# Designing a minibinder for a TlpA family protein disulfide reductase

The target is a TlpA family protein disulfide reductase from Mucilaginibacter segetis.

Target sequence: MLKGRNIKTDYSKNQYTLINFWASYCVPCRQENADLRQLYDKYKNKGFNIVSISIDENKDYWRQASRQDSIPWLNIAELTEQQGSKNIKNFAVKIIPSNYLIDSKGRIIAKDVSFTDLKKQVSENIE

Starting binder: QRRFYRRGEALSAEDVRALYRALRAAVLRSGESDRLRRLAERFPNPDEERARAFFRLFAREIQ

Predicted complex (target, then binder):
């Protein structure tokens, strides 16, 4: 009985979420989106997820870039205009591209991971 | 500039708070998902322990 068959393979222990910070004007971010898409398509049902957070101030630029790059994962834009003063909306991420890799327990296991290293981590630890 | 931490190692508290602040703000401002917004509203305090709980629940929610 499939319901009585408990898949206890521990693939849940090897779940990873990449939090990726980007913007439409960031050429290296745009190039990386294509690589991330291939990895996502292969592992999205196997415990690998991506969340992109755009720091674009212009919603139309963000949407256009997202369509052009065919981003299929959760993609959130922070649509605030940068205010000129000592802006408390200066969020922790000021340099892009940047990213954090999070495991299933919410622990950050890598910061600013290269695509090569990300691919290796995902492919070697997710069945 | 990339960093992989050894098993059991943790990032600095500053990195945890930085990611927490950025992710929470993006979720609350975007309006993309009521479930994510409600989750973010449960975590108004940015201490390190609560930030890790937020990341864990966020990762689970988007699956």
């Amino acid at each position: 009985m499939l319901k009585g068959r408990n898949i206890k393979t521990d693939y849940s222990k090897n779940q990873y979420t990449l939090i990726n910070f980007w913007a439409s004007y960031c050429v290296p971010c745009r190039q990386e989106n294509a690589d991330l898409r291939q990895l996502y398509d292969k592992y999205k049902n196997k415990g690998f997820n991506i969340v992109s957070i755009s720091i674009d101030e212009n919603k139309d630029y963000w949407r256009q870039a997202s369509r052009q790059d065919s981003i299929p994962w959760l993609n959130i834009a922070e649509l605030t205009e940068q205010q000129g003063s000592k802006n408390i909306k200066n969020f922790a991420v000021k340099i892009i591209p940047s990213n954090y890799l999070i495991d299933s327990k919410g622990r950050i296991i890598a910061k600013d991971v290269s695509f090569t290293d990300l691919k290796k981590q995902v492919s070697e630890n997710i069945e | 500039q990339r960093r992989f931490y050894r098993r059991g190692e943790a990032l600095s508290a500053e990195d945890v708070r930085a990611l927490y602040r950025a992710l929470r703000a993006a979720v609350l401002r975007s309006g993309e998902s009521d479930r994510l917004r409600r989750l973010a509203e449960r975590f108004p305090n940015p201490d390190e322990e609560r930030a890790r709980a937020f990341f864990r629940l966020f990762a689970r929610e988007i699956q």

Every structure and binding outcome described here is a computational prediction, not a measurement.

## Step 1

The starting binder, our first template, receives isoleucine in place of Phe4, tyrosine in place of Leu19, leucine in place of Ala26 and phenylalanine in place of Arg52. On the target, Phe4 packs around Leu101 and Val113, Leu19 against Ile19, Phe21, Tyr100, Ile102 and Ile108, and Ala26 against Ile53; Arg52 grazes Lys105 and Gly106.

The variant is predicted to underperform the template by far, with no reliable pose. Tyrosine may overfill the site of Leu19, but no change is isolated.

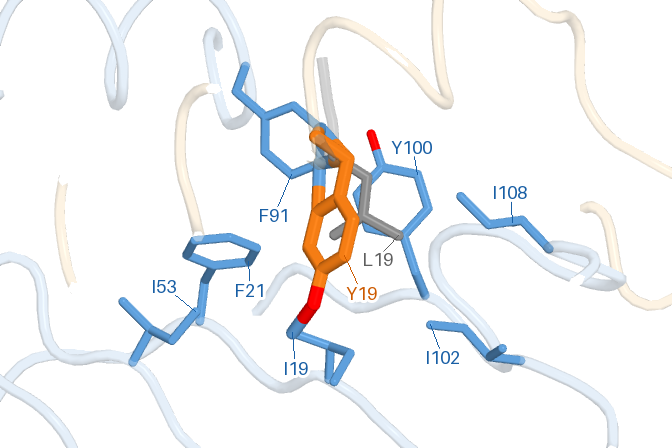
Tyrosine in place of Leu19 near target Ile19, Phe21 and Tyr100, with the old side chain gray, the new one orange and target residues blue. Here and below, any dashes link polar atoms that lie close in one sampled model; the discussion ignores those that don't recur across predictions.

## Step 2

Helix 3 receives lysine in place of Phe58, which rests on target Val51.

The computed call is much worse, and no convincing complex emerges. A charge probably suits this hydrophobic spot poorly.

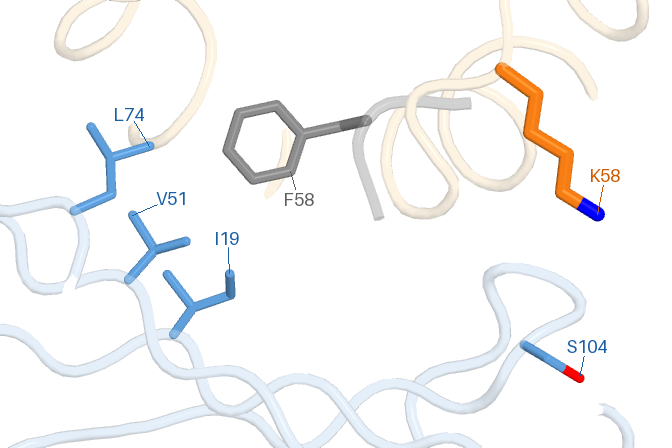
Lysine in place of Phe58, overlaid on the earlier pose near target Val51 and Leu74.

## Step 3

A loop receives glycine in place of Ala10, which makes no lasting target contact.

The target is predicted to be engaged about as well as before, so the template stays. Glycine also contacts nothing steadily. Binder Arg3 loses its backbone hydrogen bond to target Lys111, and binder Arg29 its salt bridge to target Glu78, without evident net cost.

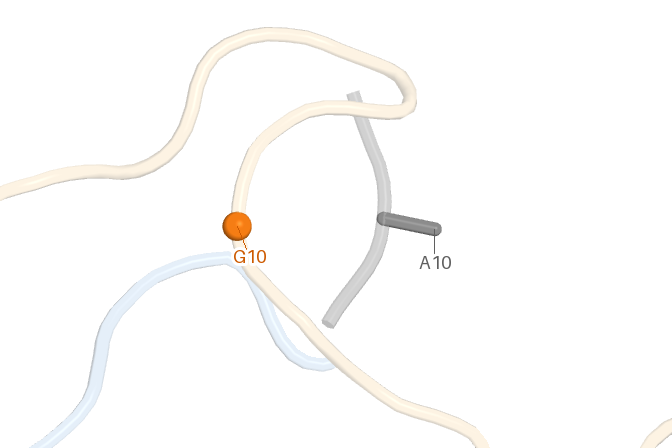
Glycine in place of Ala10, with no target residue close enough to draw.

## Step 4

The binder's end receives arginine in place of Gln63, which hydrogen-bonds to target Gln15.

The change is modelled as roughly affinity-neutral and is not kept. Arginine makes the same bond, so either polar side chain seems to serve.

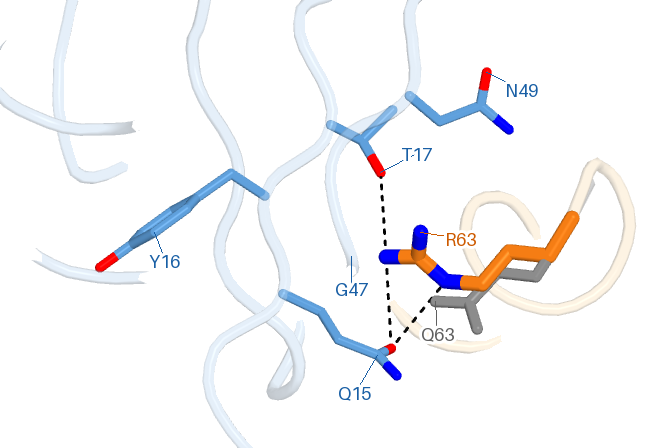
Arginine in place of Gln63 near target Gln15 and Asn49.

## Step 5

Helix 2 receives isoleucine in place of Leu36, which grazes target Leu74.

Predicted binding strength shrinks. Isoleucine has no steady target contact, and the bonds from binder Arg3 and Arg29 disappear, though step 3 tolerated that loss. Branching close to the backbone may disturb the helix's packing.

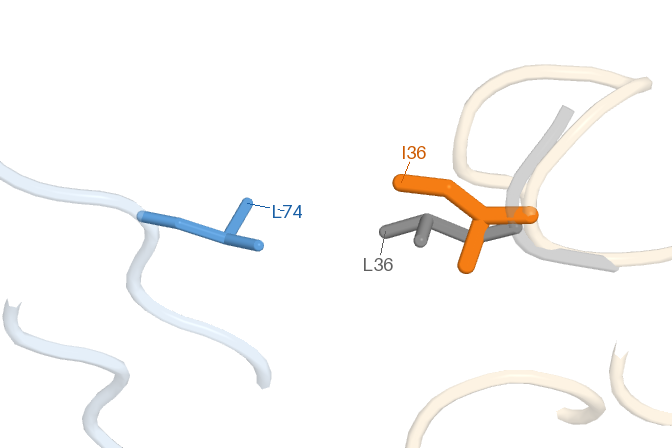
Isoleucine in place of Leu36 near target Leu74.

## Step 6

Helix 3 receives glutamine in place of Arg52, which only brushes target Lys105 and Gly106.

Predicted binding moves upward, and this variant becomes the template. Gln52 hydrogen-bonds to the backbone of target Lys105 and packs against Gly106 and Arg107 in the same loop. A neutral amide plausibly settles between those basic residues more easily than another positive charge.

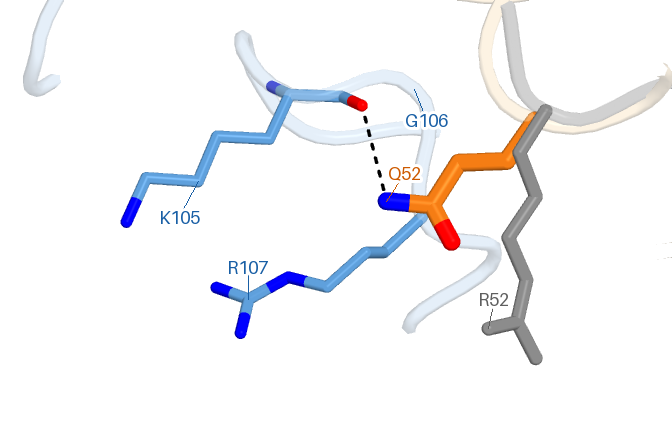
Glutamine in place of Arg52 beside target Lys105, Gly106 and Arg107.

## Step 7

The binder's strand receives tryptophan in place of Phe4, which covers target Ala110, Val113, Asp117 and Gln121.

The variant is predicted to roughly match the template and is set aside. The larger ring adds target Leu101, but binder Arg3 now lies near the like charge of target Lys111, perhaps offsetting any gain.

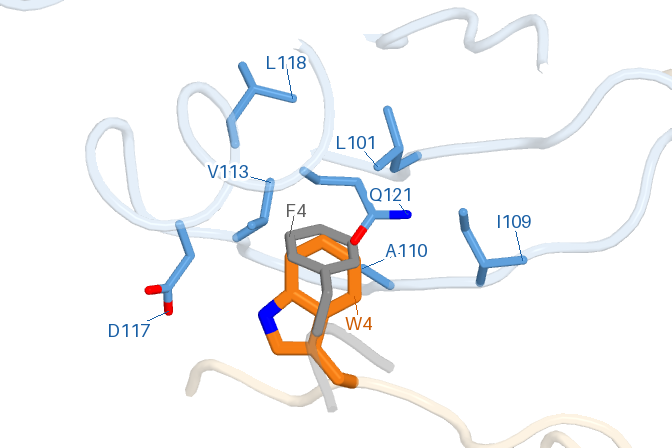
Tryptophan in place of Phe4 near target Leu101, Ala110 and Val113.

## Step 8

Helix 1 receives arginine in place of Ala18, alanine in place of Leu19, valine in place of Ala26 and phenylalanine in place of Arg29. On the target, these positions respectively touch Ala92, the hydrophobic patch around Phe21, Ile53 with Ile76, and Glu78.

The prediction comes out far worse. Arg18 and Val26 add contacts, but Ala19 retains only target Tyr100, and Phe29 cannot form the salt bridge. Emptying the hydrophobic patch is a likely cause, though not separately tested.

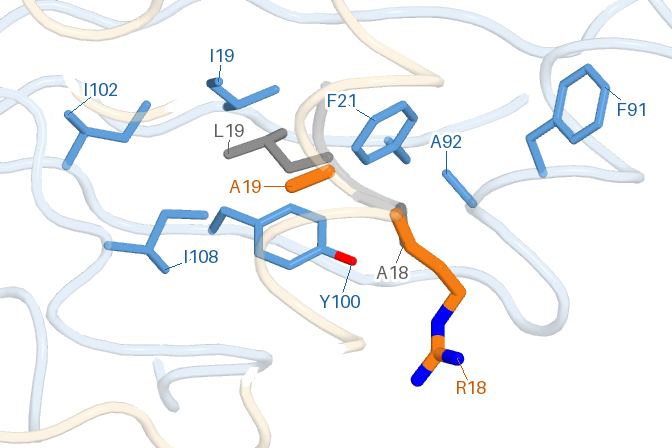
Alanine in place of Leu19 and arginine in place of Ala18 near target Phe21, Phe91 and Tyr100.

## Step 9

Helix 1 receives asparagine in place of Leu23, which lightly touches target Ile53.

With asparagine present, the target is predicted to be engaged far worse, and no dependable pose is found. So slight a contact hardly explains this; leucine may also support the binder's fold or help exclude water from the interface.

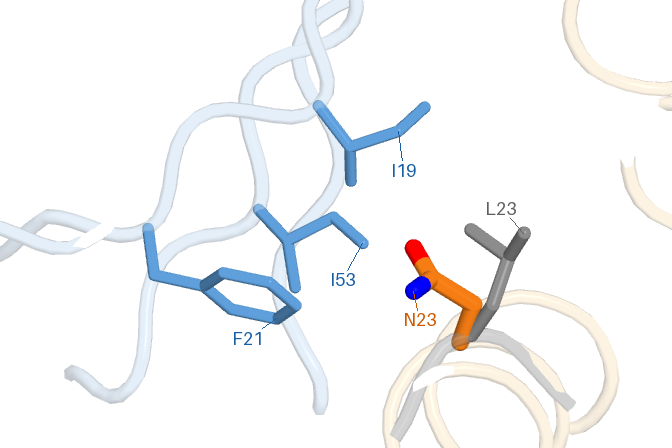
Asparagine in place of Leu23, overlaid on the earlier pose near target Ile19, Phe21 and Ile53.

## Step 10

The binder receives leucine in place of Ala22, glycine in place of Arg29, leucine in place of Arg56 and valine in place of Phe58. Their respective target partners are Phe21 with Ile88, Glu78, Lys105 and Val51.

The set is modelled as strongly affinity-reducing. Leu22 additionally reaches target Phe91 and Ala92, while Val58 leaves target Val51, and binder Leu19, Phe55 and Ile62 each lose a contact. Extra bulk at position 22 or too little at 58 could be responsible.

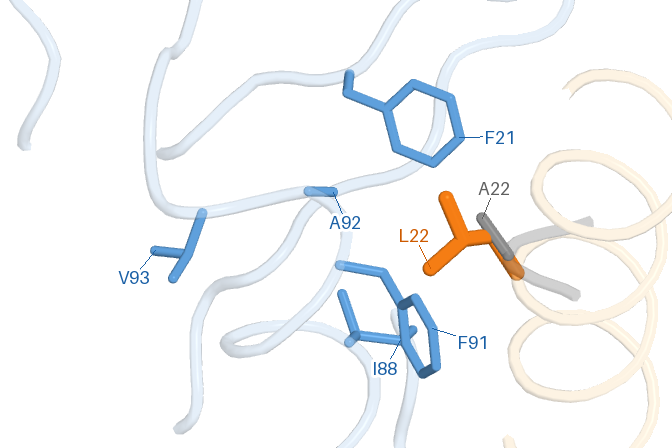
Leucine in place of Ala22 near target Phe21, Ile88 and Phe91.

## Step 11

The binder receives proline in place of Arg2, tryptophan in place of Phe4, alanine in place of Leu11 and serine in place of Ala22. Arg2 has no steady partner here. On the target, Phe4 covers the patch around Val113, Leu11 touches Ile108 and Lys111, and Ala22 touches Phe21 and Ile88.

Computed binding strength grows, and all these changes enter the template. Trp4 reaches target Leu101, Ala11 and Ser22 keep target Ile108 and Phe21 respectively, and Pro2 grazes target Lys111 and Asp112. Binder Asp15 now packs against target Tyr100. Tryptophan alone made little difference in step 7, so the gain probably depends on the other changes or their combination.

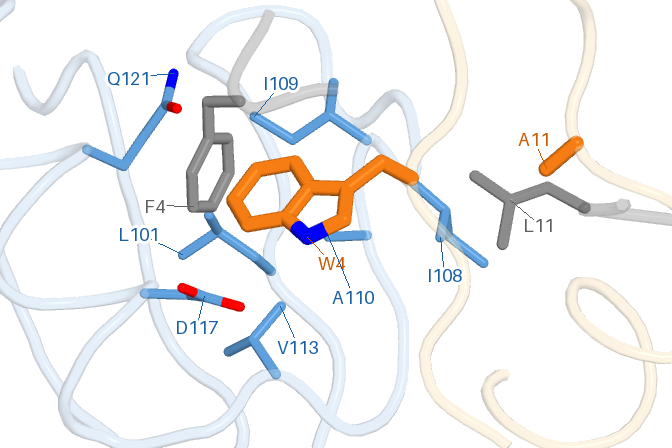
Tryptophan in place of Phe4 and alanine in place of Leu11 near target Leu101, Ile108 and Val113.

## Step 12

The binder receives methionine in place of Glu9, glutamate in place of Ala11, valine in place of Leu19 and lysine in place of Arg29. Their respective target partners are Arg107, through a backbone hydrogen bond, Ile108, the Phe21 patch and Gln83.

The predicted direction is downward. Met9 loses the bond, Glu11 sets a charge against hydrophobic target Ile108, and the shorter Val19 misses target Ile19 and Phe21. Any of these could contribute.

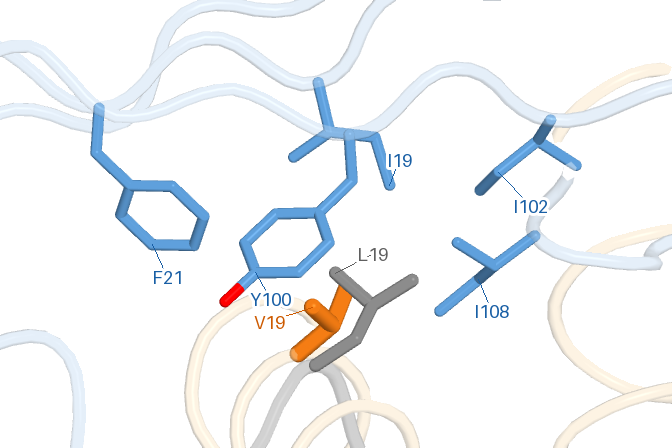
Valine in place of Leu19 near target Ile19, Phe21 and Tyr100.

## Step 13

The loop receives isoleucine in place of Ala11, which packs against target Ile108.

The variant is predicted to underperform the template. Isoleucine keeps that contact, and binder Leu19 and Phe55 even regain target Ile102, so the contacts do not explain the decline. A branch so near the backbone may strain the loop.

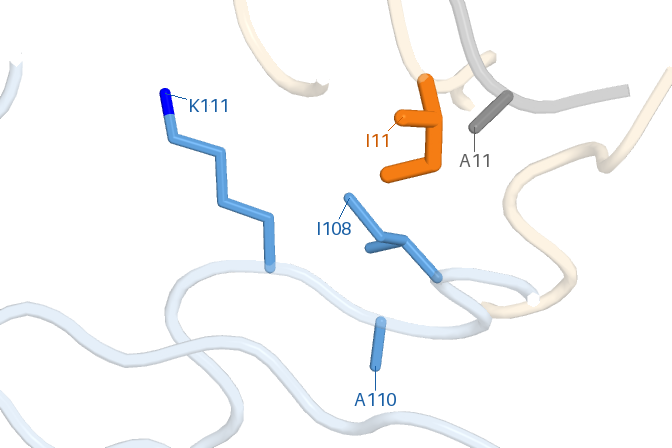
Isoleucine in place of Ala11 near target Ile108, Ala110 and Lys111.

## Step 14

The binder receives leucine in place of both Trp4 and Tyr5, and tyrosine in place of both Glu9 and Ala11. On the target, Trp4 covers the Val113 patch, Tyr5 pairs with the backbone of Ile109, Glu9 bonds to Arg107, and Ala11 touches Ile108.

The computed call is worse. Leu5 takes over the patch, Leu4 only grazes target Asp117, and Tyr11 bonds to the backbone of target Ile109 and Ala110. The binder's strand appears to have slipped, losing its pairing at position 5.

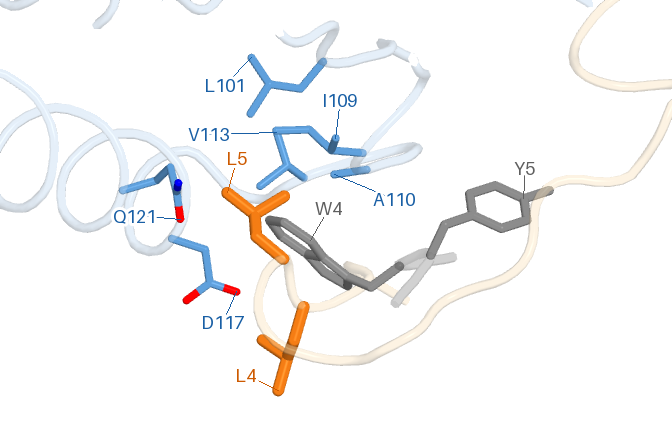
Leucine in place of Tyr5 and Trp4 near target Leu101, Ile109 and Val113.

## Step 15

Helix 1 receives threonine in place of Ser22, which packs against target Phe21.

With threonine present, the target is predicted to be engaged less well. Thr22 adds target Val93, but binder Ala26 loses target Glu78. The extra methyl group may keep the helix from seating closely.

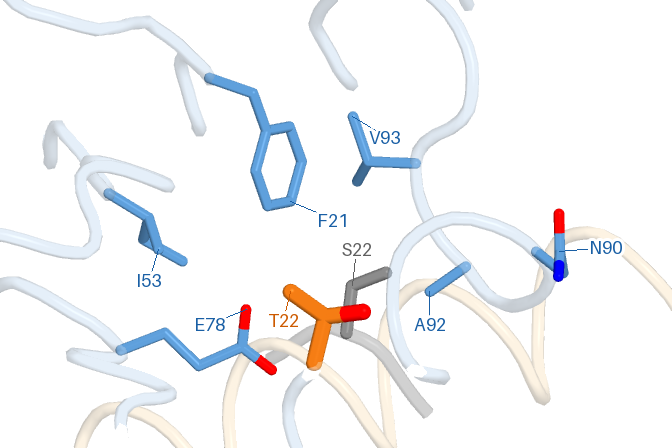
Threonine in place of Ser22 near target Phe21, Glu78 and Val93.

## Step 16

Helix 1 receives alanine in place of Val16, which skims target Ile108.

The change is modelled as affinity-reducing. Alanine skims the same residue, so the contacts offer no explanation; valine may help pack the binder itself.

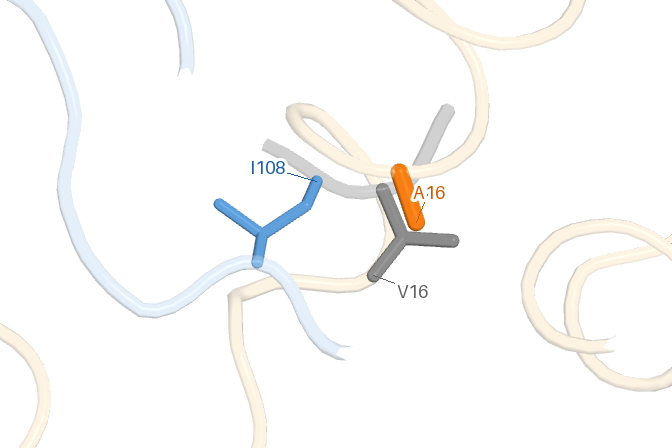
Alanine in place of Val16 near target Ile108.

## Step 17

The binder receives arginine in place of Pro2, phenylalanine in place of Trp4, alanine in place of Glu14 and arginine in place of Gln52. On the target, Pro2 grazes Lys111 and Asp112, Trp4 covers the Val113 patch, and Gln52 bonds to Lys105; Glu14 has no steady partner.

Expected binding strength shrinks. Phe4 still covers the patch, but Arg52 lacks the backbone hydrogen bond. That fits step 6, although the other changes may contribute.

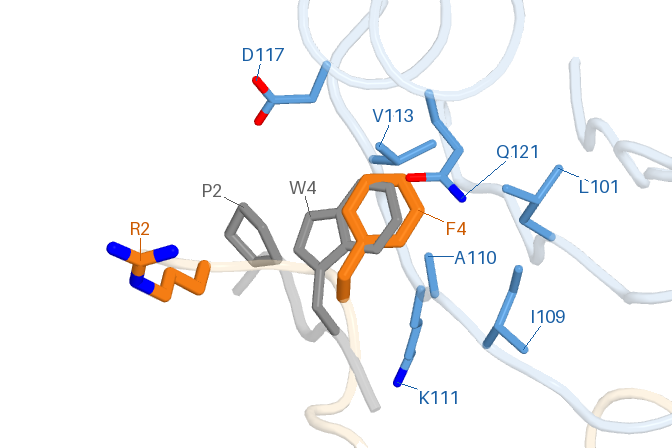
Phenylalanine in place of Trp4 and arginine in place of Pro2 near target Leu101, Lys111 and Val113.

## Step 18

The binder receives tryptophan in place of Pro2, which brushes target Lys111 and Asp112.

Predicted binding moves downward. Tryptophan also skims target Val113 and Asp117 without packing firmly. Proline's rigidity may be more useful just ahead of the strand than added bulk.

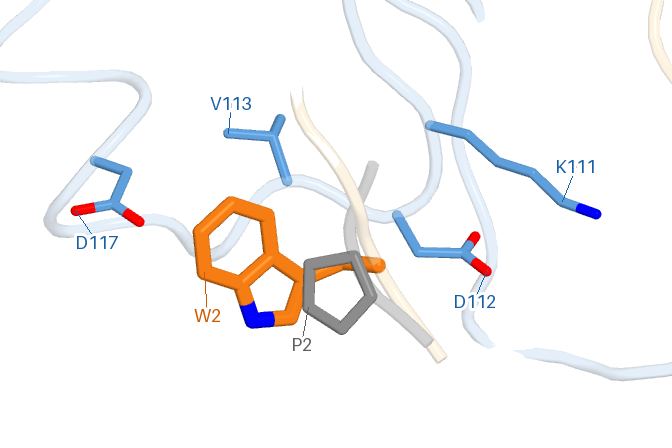
Tryptophan in place of Pro2 near target Lys111, Asp112, Val113 and Asp117.

## The resulting design

The best design is the template from step 11, carrying Pro2, Trp4, Ala11, Ser22 and Gln52. It is predicted to bind far better than the starting binder, with a confidently modelled interface.

Final binder: QPRWYRRGEAASAEDVRALYRSLRAAVLRSGESDRLRRLAERFPNPDEERAQAFFRLFAREIQ

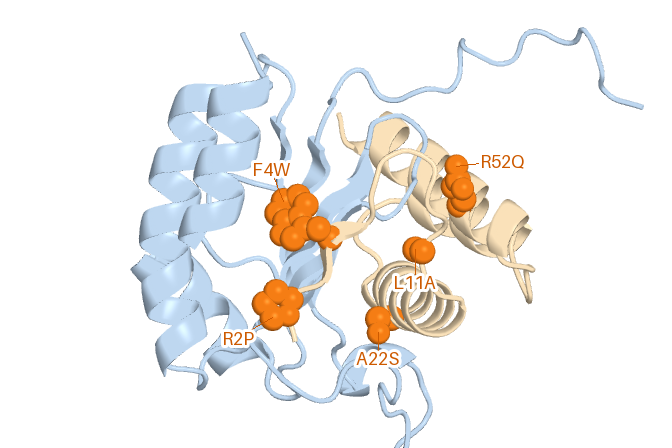
The final complex, with the target pale blue, the binder pale orange and side chains that differ from the start as orange spheres.

## What this target wants from a binder

The predictions favor a binder strand whose positions 3 and 5 pair with the backbone of target Lys111 and Ile109, with an aromatic ring at position 4 covering target Leu101, Ala110 and Val113. Proline suits position 2, and alanine suits position 11, against target Ile108.

Along the helices, they favor hydrophobic side chains: Leu19 on the target's Phe21 patch, Leu23 by target Ile53 and Phe58 on target Val51, with Val16 and Leu36 retained despite their slight contacts. Position 22 does best small. Glutamine is preferred at position 52, bonding to the backbone of target Lys105. Binder Asp15 and Arg56 add salt bridges to target Lys111 and Asp10, though neither is tested alone.

The predictions disfavor asparagine at position 23, lysine at 58, added bulk at 22, and isoleucine at 11 or 36. Every variant that replaces Leu19 also fares worse, always alongside other changes. Extra contacts alone do not assure better predicted binding.